Engineer: Which surface does this nanobody cover on its target, a DUF2470 domain-containing protein?

The target sequence is: MAHTFDDGTLRGVTGHMNNDHSDDNVLIARAFSPLADVIRAEMVTFDGEAGQWHVITADGSEDVIRVPWPGGPITERPEVRREIVALYDAACARLGVTPRPHS

The starting nanobody is: QVQLQESGGGLVQPGGSLRLSCAASGFILNTYFMNWVRQAPEKGLEWVSAISNGNGNTYYKDSVKGRFTVSRDNAKNTLYLQMNSLKPEDAAQYYCAKRDHSSNSPFAYRGQGTQVTVSS

The two are predicted to dock like this:
């Protein structure tokens, strides 16, 4: 049973990803979506087991993908940031992209 | 010319059910990826559910999965959201939404919404 985060946590994390890390969303979607040529992705929600992204491809196709957290189920806000960083690193590895340094 | 009109909202008690409708005009509904989103007072838009064009794959946020069902009737050009086992946290203005081609924003094009109120 997936943990449900409060609205402030949901809006804070998805807003940050969509406003400040939109390129990371695209990398994650390209790494884990079955669709080719993802050009845009927005994080639409998440829970204790996974994040979900709306994706758009170059030919105009759309999907919502659900990507499990690399470290498994979580319940706390600091764990969400840890898992997003891990997911970004995993996406870079799958795509052969050098990840940016994390602080 | 392209229009979306939501209806079917109302006041229900916790555990109750509502069926929302979204009548589309000026375009063929089943050729678009369609979303249900909601907005409670002083909160942002929250994605709830979606149905794909063509084959009709459905998608849900986890907290509504098993309680909400998105569907469409292509002959009536209408999208539906069946909401069962309603909770106070489901109270919101509900919109059907589709992508704006120019911005690629997935929820930019939506109707006026329909209000769902859940109270004991």
């Amino acid at each position: 049973m997936a943990h449900t985060f409060d609205d402030g946590t949901l809006r804070g994390v998805t807003g940050h990803m969509n406003n400040d890390h939109s390129d990371d969303n695209v990398l994650i979607a390209r790494a884990f979506s079955p669709l080719a040529d993802v050009i845009r992705a927005e994080m639409v929600t998440f829970d204790g087991e996974a994040g979900q992204w709306h994706v758009i491809t170059a030919d105009g196709s759309e999907d919502v993908i659900r990507v499990p957290w690399p470290g498994g189920p979580i319940t706390e806000r600091p764990e969400v940031r840890r898992e997003i960083v891990a997911l970004y690193d995993a996406a870079c590895a799958r795509l052969g992209v050098t990840p940016r340094p994390h602080s | 010319q392209v229009q979306l009109q939501e209806s079917g909202g109302g006041l229900v008690q916790p555990g109750g059910s509502l069926r929302l409708s979204c009548a589309a005009s000026g375009f063929i509904l089943n050729t678009y990826f369609m979303n249900w989103v909601r907005q409670a007072p002083e909160k942002g838009l929250e994605w709830v559910s979606a149905i794909s064009n063509g084959n009709g794959n459905t998608y849900y946020k986890d907290s509504v999965k098993g309680r909400f069902t998105v569907s469409r009737d292509n002959a009536k050009n209408t999208l539906y959201l069946q909401m069962n086992s309603l909770k106070p946290e489901d109270a919101a203005q509900y919109y059907c939404a589709k992508r704006d081609h120019s911005s690629n924003s997935p929820f930019a094009y939506r109707g006026q919404g329909t209000q769902v109120t859940v109270s004991s």

Analyst: Mostly a stretch of strands, where target V44, I56 and V64 lie among charged residues such as R40, E42, E62 and D63. All three binder CDRs and part of the framework meet it. Numbering is sequential along each chain. Structures and outcomes alike are computed, with every effect resting on a model's assessment of the interface rather than a measurement. Each round alters the best design so far, the parent.

Engineer: What does Y59K+P106K do?

Analyst: It is strongly disfavored by the calculation. In the parent, Y59 in CDR2 hydrogen-bonds to target D63 and rests on V64, while P106 in CDR3 lies against target E42 and H54. Lysines might seem suited to those acids, but the variant has no reliable placement, so neither substitution is kept.

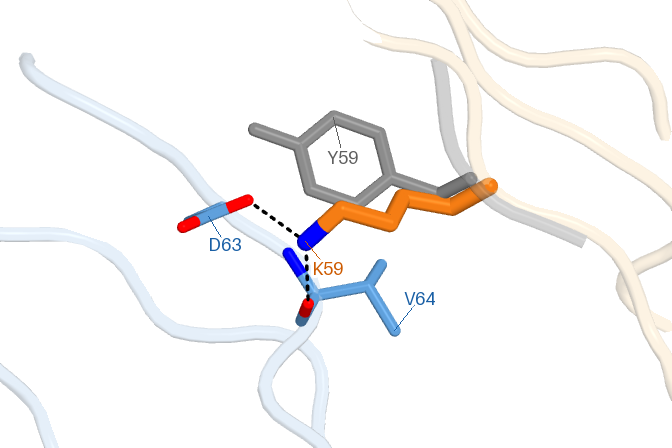
Binder Y59K beside target D63 and V64, with the old side chain gray, the new one orange and target residues blue. Throughout, dashed lines are the polar contacts of just the one model drawn; the text follows the consensus of the predictions, so the two can differ.

Engineer: How about R99V+N104Q, both in CDR3?

Analyst: The calculation disfavors it heavily. Binder R99 forms a salt bridge with target E62, touches I56 and hydrogen-bonds to the G60 backbone. Binder N104 has a backbone hydrogen bond with target R40. Valine cannot replace arginine's polar contacts, which may contribute, but the new arrangement is uncertain.

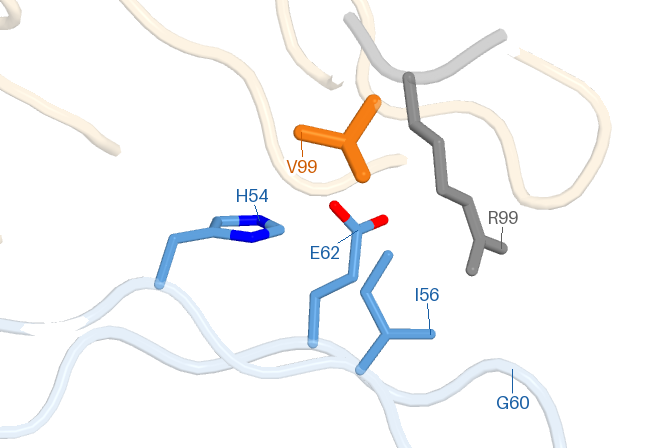
Binder R99V laid onto the parent's pose, near target H54, I56, G60 and E62.

Engineer: And F33K+Y59F?

Analyst: Strongly disfavored. Binder F33 in CDR1 lies across target E62, D63 and V64. Lysine removes that flat ring, while phenylalanine at binder position 59 lacks the hydroxyl to bond with target D63. Either loss could explain why the model finds no convincing fit.

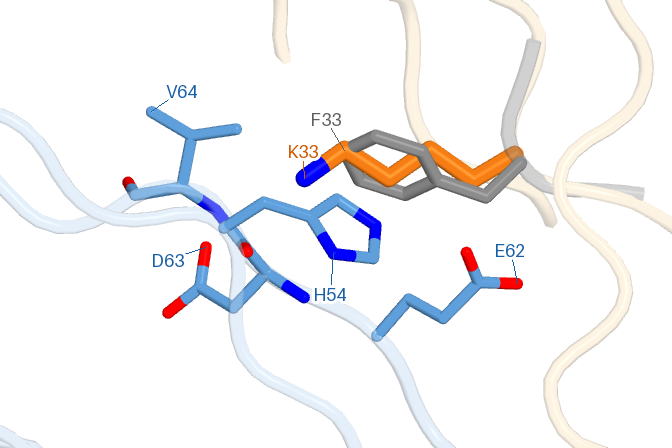
Binder F33K overlaid on the parent's pose, with target H54, E62, D63 and V64.

Engineer: What happens with Y59M+N104V?

Analyst: It is disfavored by a wide margin, and its contacts are unresolved. Both replacements are nonpolar, where the parent meets charged target residues D63 and R40. A poorer polar match is plausible, though the two effects cannot be separated.

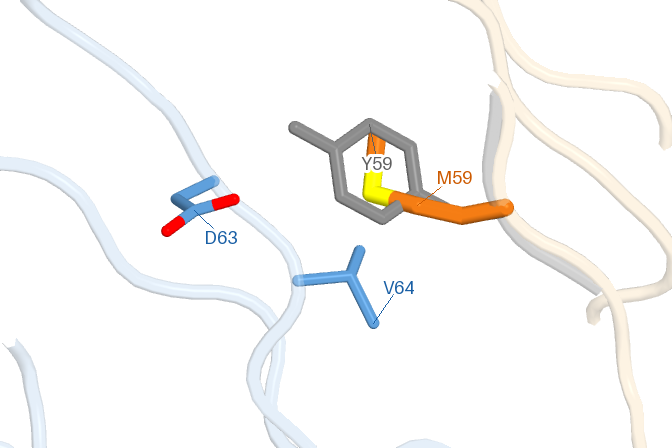
Binder Y59M laid onto the parent's pose, beside target D63 and V64.

Engineer: What about N104G+A108G?

Analyst: The calculation strongly disfavors this pair. Binder N104 leans on target R40 and I56, whereas binder A108 has no lasting contact. Two glycines may loosen CDR3, although the variant is placed too uncertainly to tell.

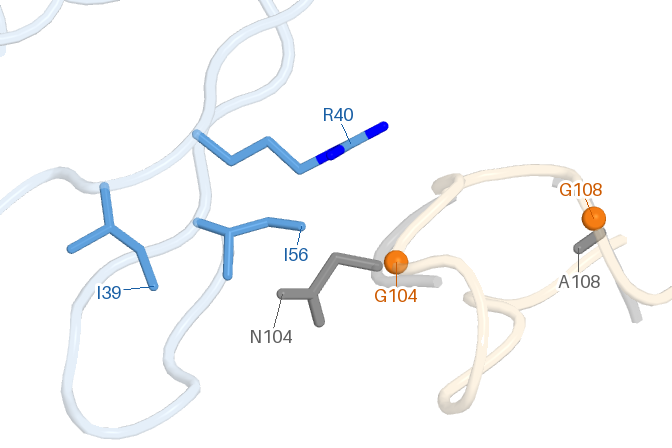
Binder N104G+A108G with target I39, R40 and I56.

Engineer: How does F33K+N104F fare?

Analyst: It is heavily disfavored, with no dependable pose. The binder loses its ring over target E62 through V64 and gains one at the position that faced target R40. The added ring evidently does not rescue the pair, and the starting design remains the parent.

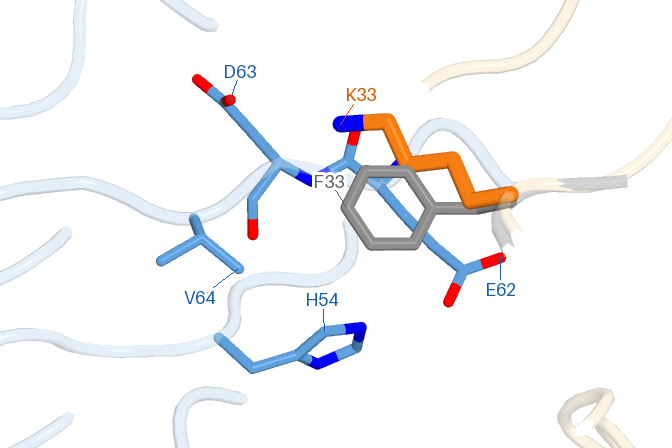
Binder F33K superimposed on the parent's pose, near target H54, E62, D63 and V64.

Engineer: What comes of R99N+P106F?

Analyst: It is favored by the calculation and becomes the parent. Binder N99 gives up arginine's salt bridge to target E62 and its bond to G60, but still touches I56 and E62 and hydrogen-bonds to the latter. Where proline reached target E42 and H54, binder F106 also covers target R40, A41 and I56. That broader packing may outweigh the lost bridge, though neither substitution is isolated.

The pose shifts too. Framework R38 gains a salt bridge with target D7, while binder R38 and K43 approach the like-charged target R11. Binder K43, W47 and Y60 lose contacts with target D7, V64 and Q52, respectively.

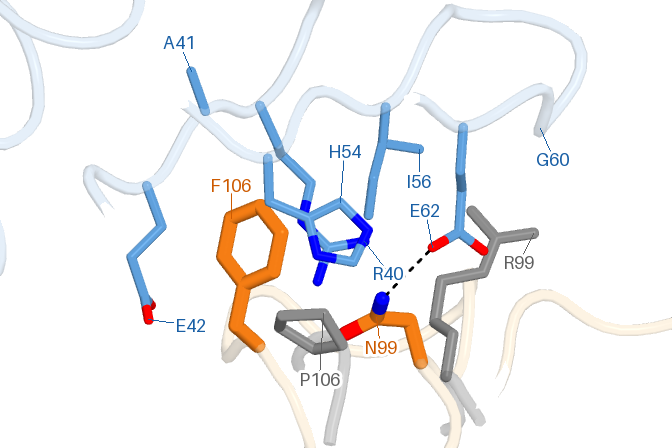
Binder R99N+P106F among target R40, A41, E42, H54, I56, G60 and E62.

Engineer: From that parent, what does N99Y+F107Y do?

Analyst: The calculation disfavors it sharply. Binder Y99 keeps target I56 but loses E62. In CDR3, F107 rested against target E42, whereas Y107 only grazes E42 and H54. Framework contacts with target D7, L10 and T45 also go. Perhaps the bulk at position 99 disturbs how the binder sits.

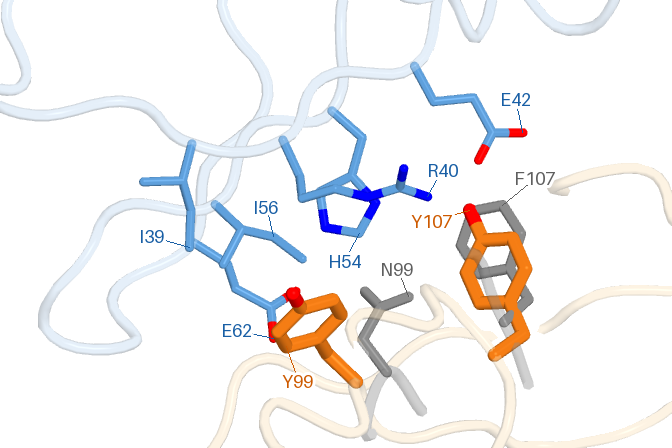
Binder N99Y+F107Y with target R40, E42, H54, I56 and E62.

Engineer: And N104Q+S105R?

Analyst: Disfavored by a large margin. Both CDR3 positions only brush target R40 in the parent. Binder Q104 gains a backbone hydrogen bond there, while R105 stays marginal. Elsewhere, contacts appear with target D47 and H54, but the framework loses its salt bridge to target D7 and its contact with L10. Those losses may matter more than the added bonds.

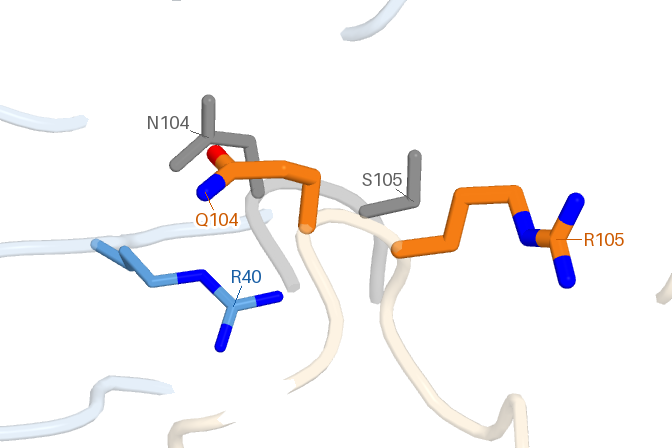
Binder N104Q+S105R beside target R40.

Engineer: What is the result for N104Y+F107S?

Analyst: It is strongly disfavored, and the model cannot settle on a placement. Binder N104 hardly engages target R40, but serine at 107 removes a ring that lay against target E42. Lost packing is one possible cause, and added bulk at 104 another.

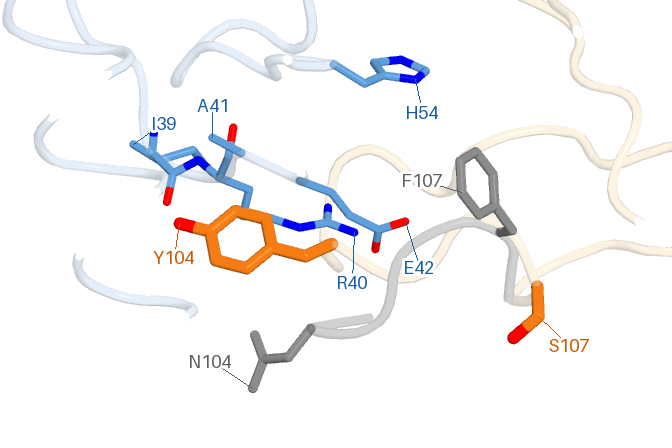
Binder N104Y+F107S laid onto the parent's pose, near target R40, A41, E42 and H54.

Engineer: How about N35S+H101E?

Analyst: The calculation heavily disfavors it. N35 in CDR1 only skims target H54, as H101 in CDR3 does target R40. These faint contacts do not explain the result, and the variant offers no trustworthy pose.

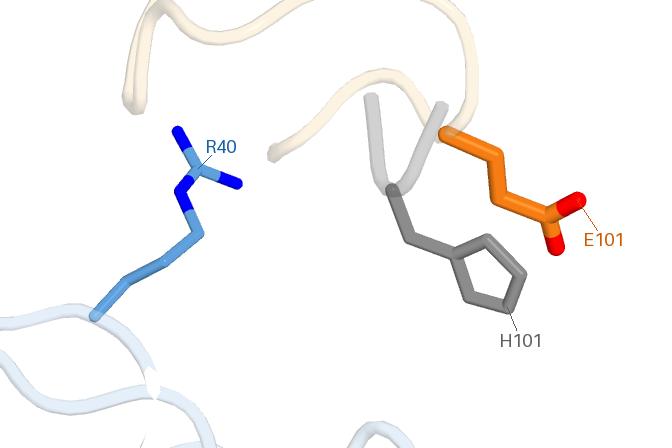
Binder H101E beside target R40.

Engineer: What happens with N55D+F107Y?

Analyst: The calculation favors it, and both substitutions carry forward. Position 55 in CDR2 has no steady contact before or after. Binder F107 lay against target E42, while Y107 rests on both E42 and H54 and hydrogen-bonds to each. Tyrosine keeps the ring and adds a polar group, making it the likelier contributor, though N55D cannot be excluded. The same tyrosine made only glancing contact alongside N99Y, so context appears to matter.

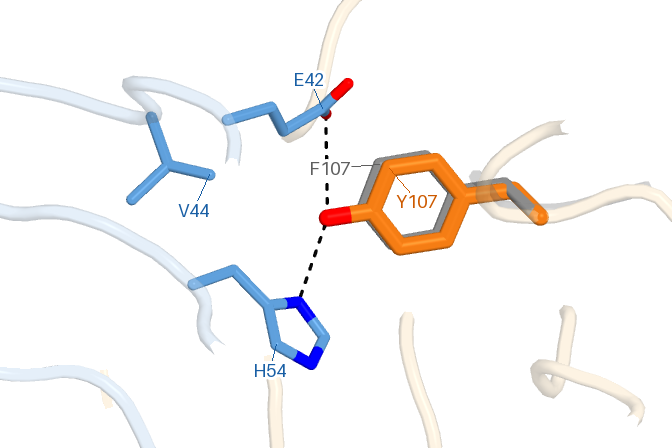
Binder F107Y with target E42, V44 and H54.

Engineer: What about D100L+F106M?

Analyst: It is strongly disfavored, leaving no clear binding mode. D100 in CDR3 merely brushes target R40, but binder F106 spans the patch from target R40 to I56. Methionine is also hydrophobic, yet a flexible chain may cover that surface less well than a ring.

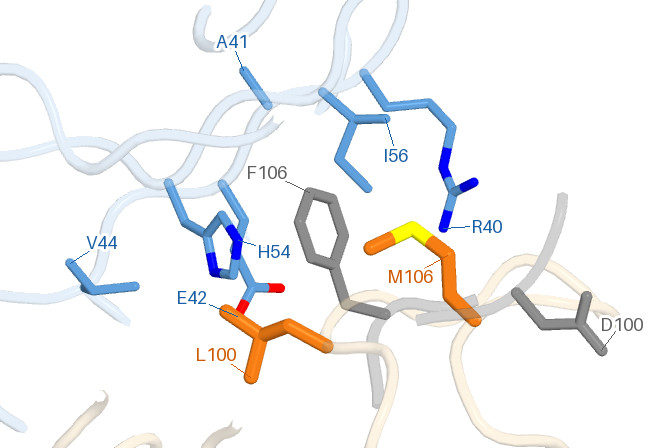
Binder D100L+F106M overlaid on the parent's pose, with target R40, A41, E42, H54 and I56.

Engineer: And F33H+Y59F?

Analyst: Heavily disfavored by the calculation. Binder F33 now touches target H54 as well as E62 through V64, and binder Y59 still bonds to target D63. Both replacements keep a ring, yet no reliable pose emerges. Histidine's polarity or the missing hydroxyl could be responsible.

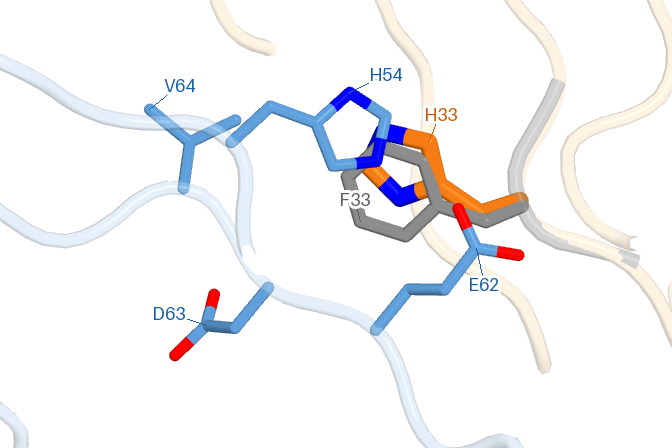
Binder F33H laid onto the parent's pose, near target H54, E62, D63 and V64.

Engineer: How does N35D+D100R fare?

Analyst: The calculation disfavors it strongly. The parent residues make only glancing contact with target H54 and R40, respectively, and the variant's contacts are unresolved. Reversing the charge near target R40 might cause repulsion, but that is conjecture.

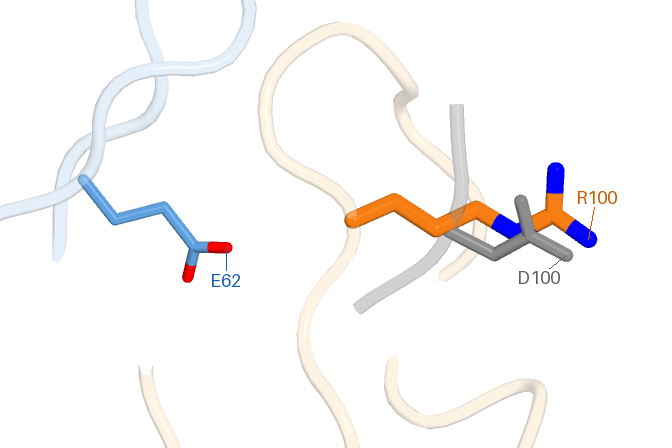
Binder D100R superimposed on the parent's pose, with target E62.

Engineer: What does F33V+Y107N do?

Analyst: It is disfavored by a wide margin. It removes two binder rings, one over target H54 and E62 through V64, the other bonded to target E42 and H54. The shorter replacements probably cannot span those surfaces, and the model gives no firm placement.

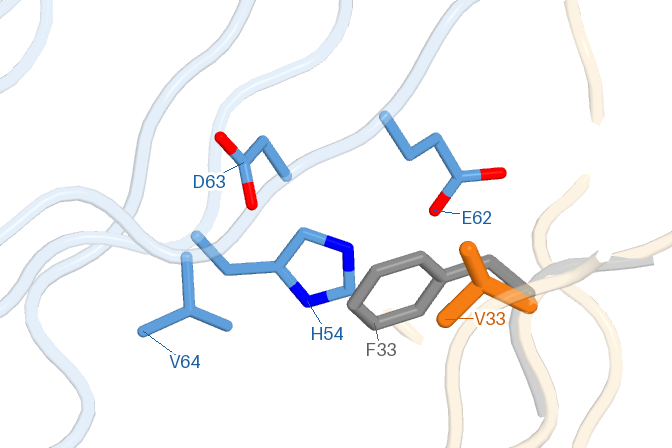
Binder F33V overlaid on the parent's pose, beside target H54, E62, D63 and V64.

Engineer: What comes of N104D+F106Y?

Analyst: The calculation sharply disfavors it. The binder adopts another pose, in which D104 loses the light touch on target R40 and Y106 lies on target I65 and R66, away from phenylalanine's patch. A hydroxyl may fit that patch poorly, though the new charge at 104 could also drive the move.

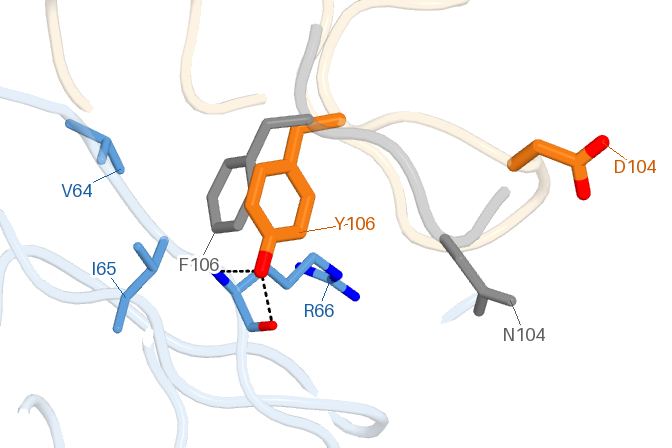
Binder N104D+F106Y near target V64, I65 and R66, with the parent laid onto the new pose.

Engineer: How about F33H+D100Q?

Analyst: Strongly disfavored, with an uncertain fit. Binder D100 scarcely meets target R40, whereas binder F33 has broad contact around target D63. Histidine at 33 has now fared poorly with two different partners, which suggests, without proving, that phenylalanine matters there.

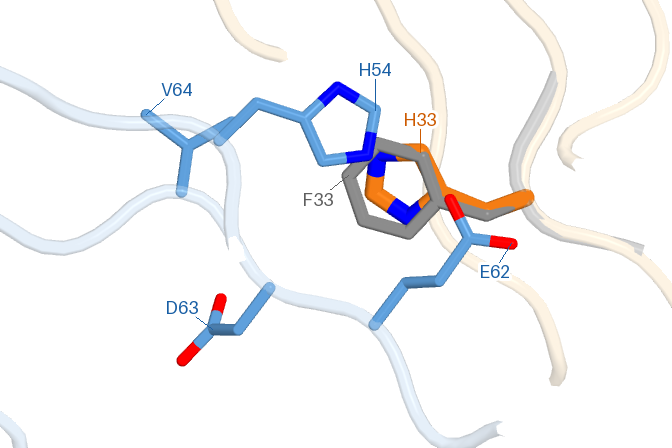
Binder F33H laid onto the parent's pose, with target H54, E62, D63 and V64.

Engineer: And Y59M+F106E?

Analyst: It is heavily disfavored by the calculation. The pose changes, and binder position 59 trades target D63 and V64 for V44. Binder E106 holds no steady contact, plausibly because an acid suits neither target E42 nor the nonpolar A41 and I56 that the ring covered.

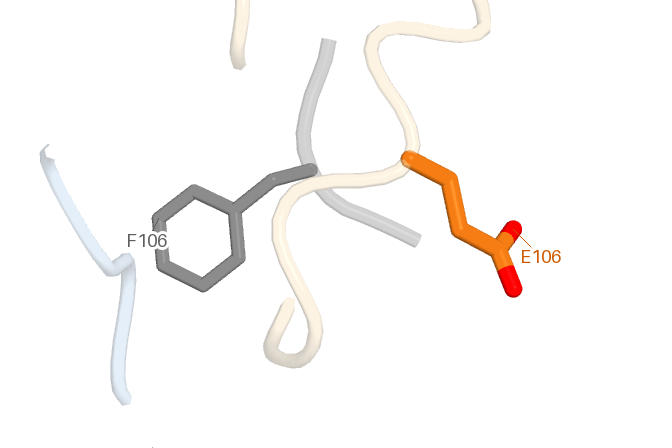
Binder F106E with the parent laid onto the new pose and no target residue close enough to draw.

Engineer: Which design comes out best overall?

Analyst: The one carrying N55D+R99N+P106F+F107Y. The calculation favors it strongly over the start, and its predicted interface is confident.

Its sequence is: QVQLQESGGGLVQPGGSLRLSCAASGFILNTYFMNWVRQAPEKGLEWVSAISNGDGNTYYKDSVKGRFTVSRDNAKNTLYLQMNSLKPEDAAQYYCAKNDHSSNSFYAYRGQGTQVTVSS

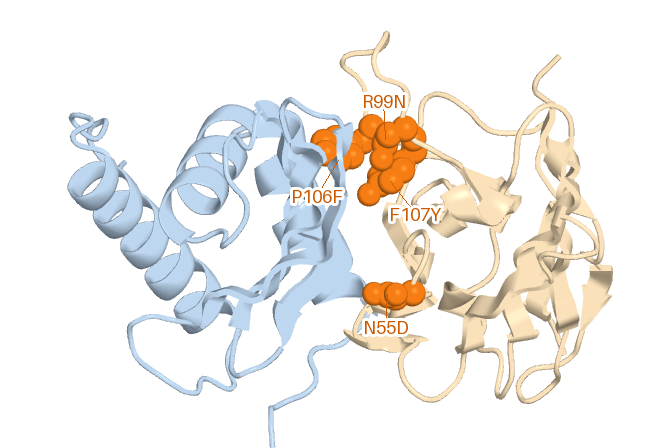
The whole final complex, with the target pale blue, the binder pale orange and side chains that differ from the start as orange spheres.

Engineer: So what does this target want from a binder?

Analyst: The predictions favor aromatic rings across its strands, with well-placed hydrogen bonds. In CDR3, that means phenylalanine at 106 over target R40, A41, E42, H54 and I56, tyrosine at 107 bonding to target E42 and H54, and a compact, polar asparagine at 99 for target E62. Binder S103 and S105 add backbone hydrogen bonds with target R40. Binder F33 and Y59 cover target E62 through V64, with the tyrosine bonding to D63.

The modelled framework contributes too. Binder W47 covers target V44 and T45, binder R38 and K61 form salt bridges with target D7, and binder E46 pairs with target R11.

The predictions disfavor pairs that swap those rings for charged, small or flexible side chains, and even pairs containing close relatives, such as F33H, Y59F or F106Y. Light contact is no guarantee of tolerance either, since every round altering binder N35, D100 or N104 is strongly disfavored. Because all substitutions come in pairs, each preference at a single position remains an inference.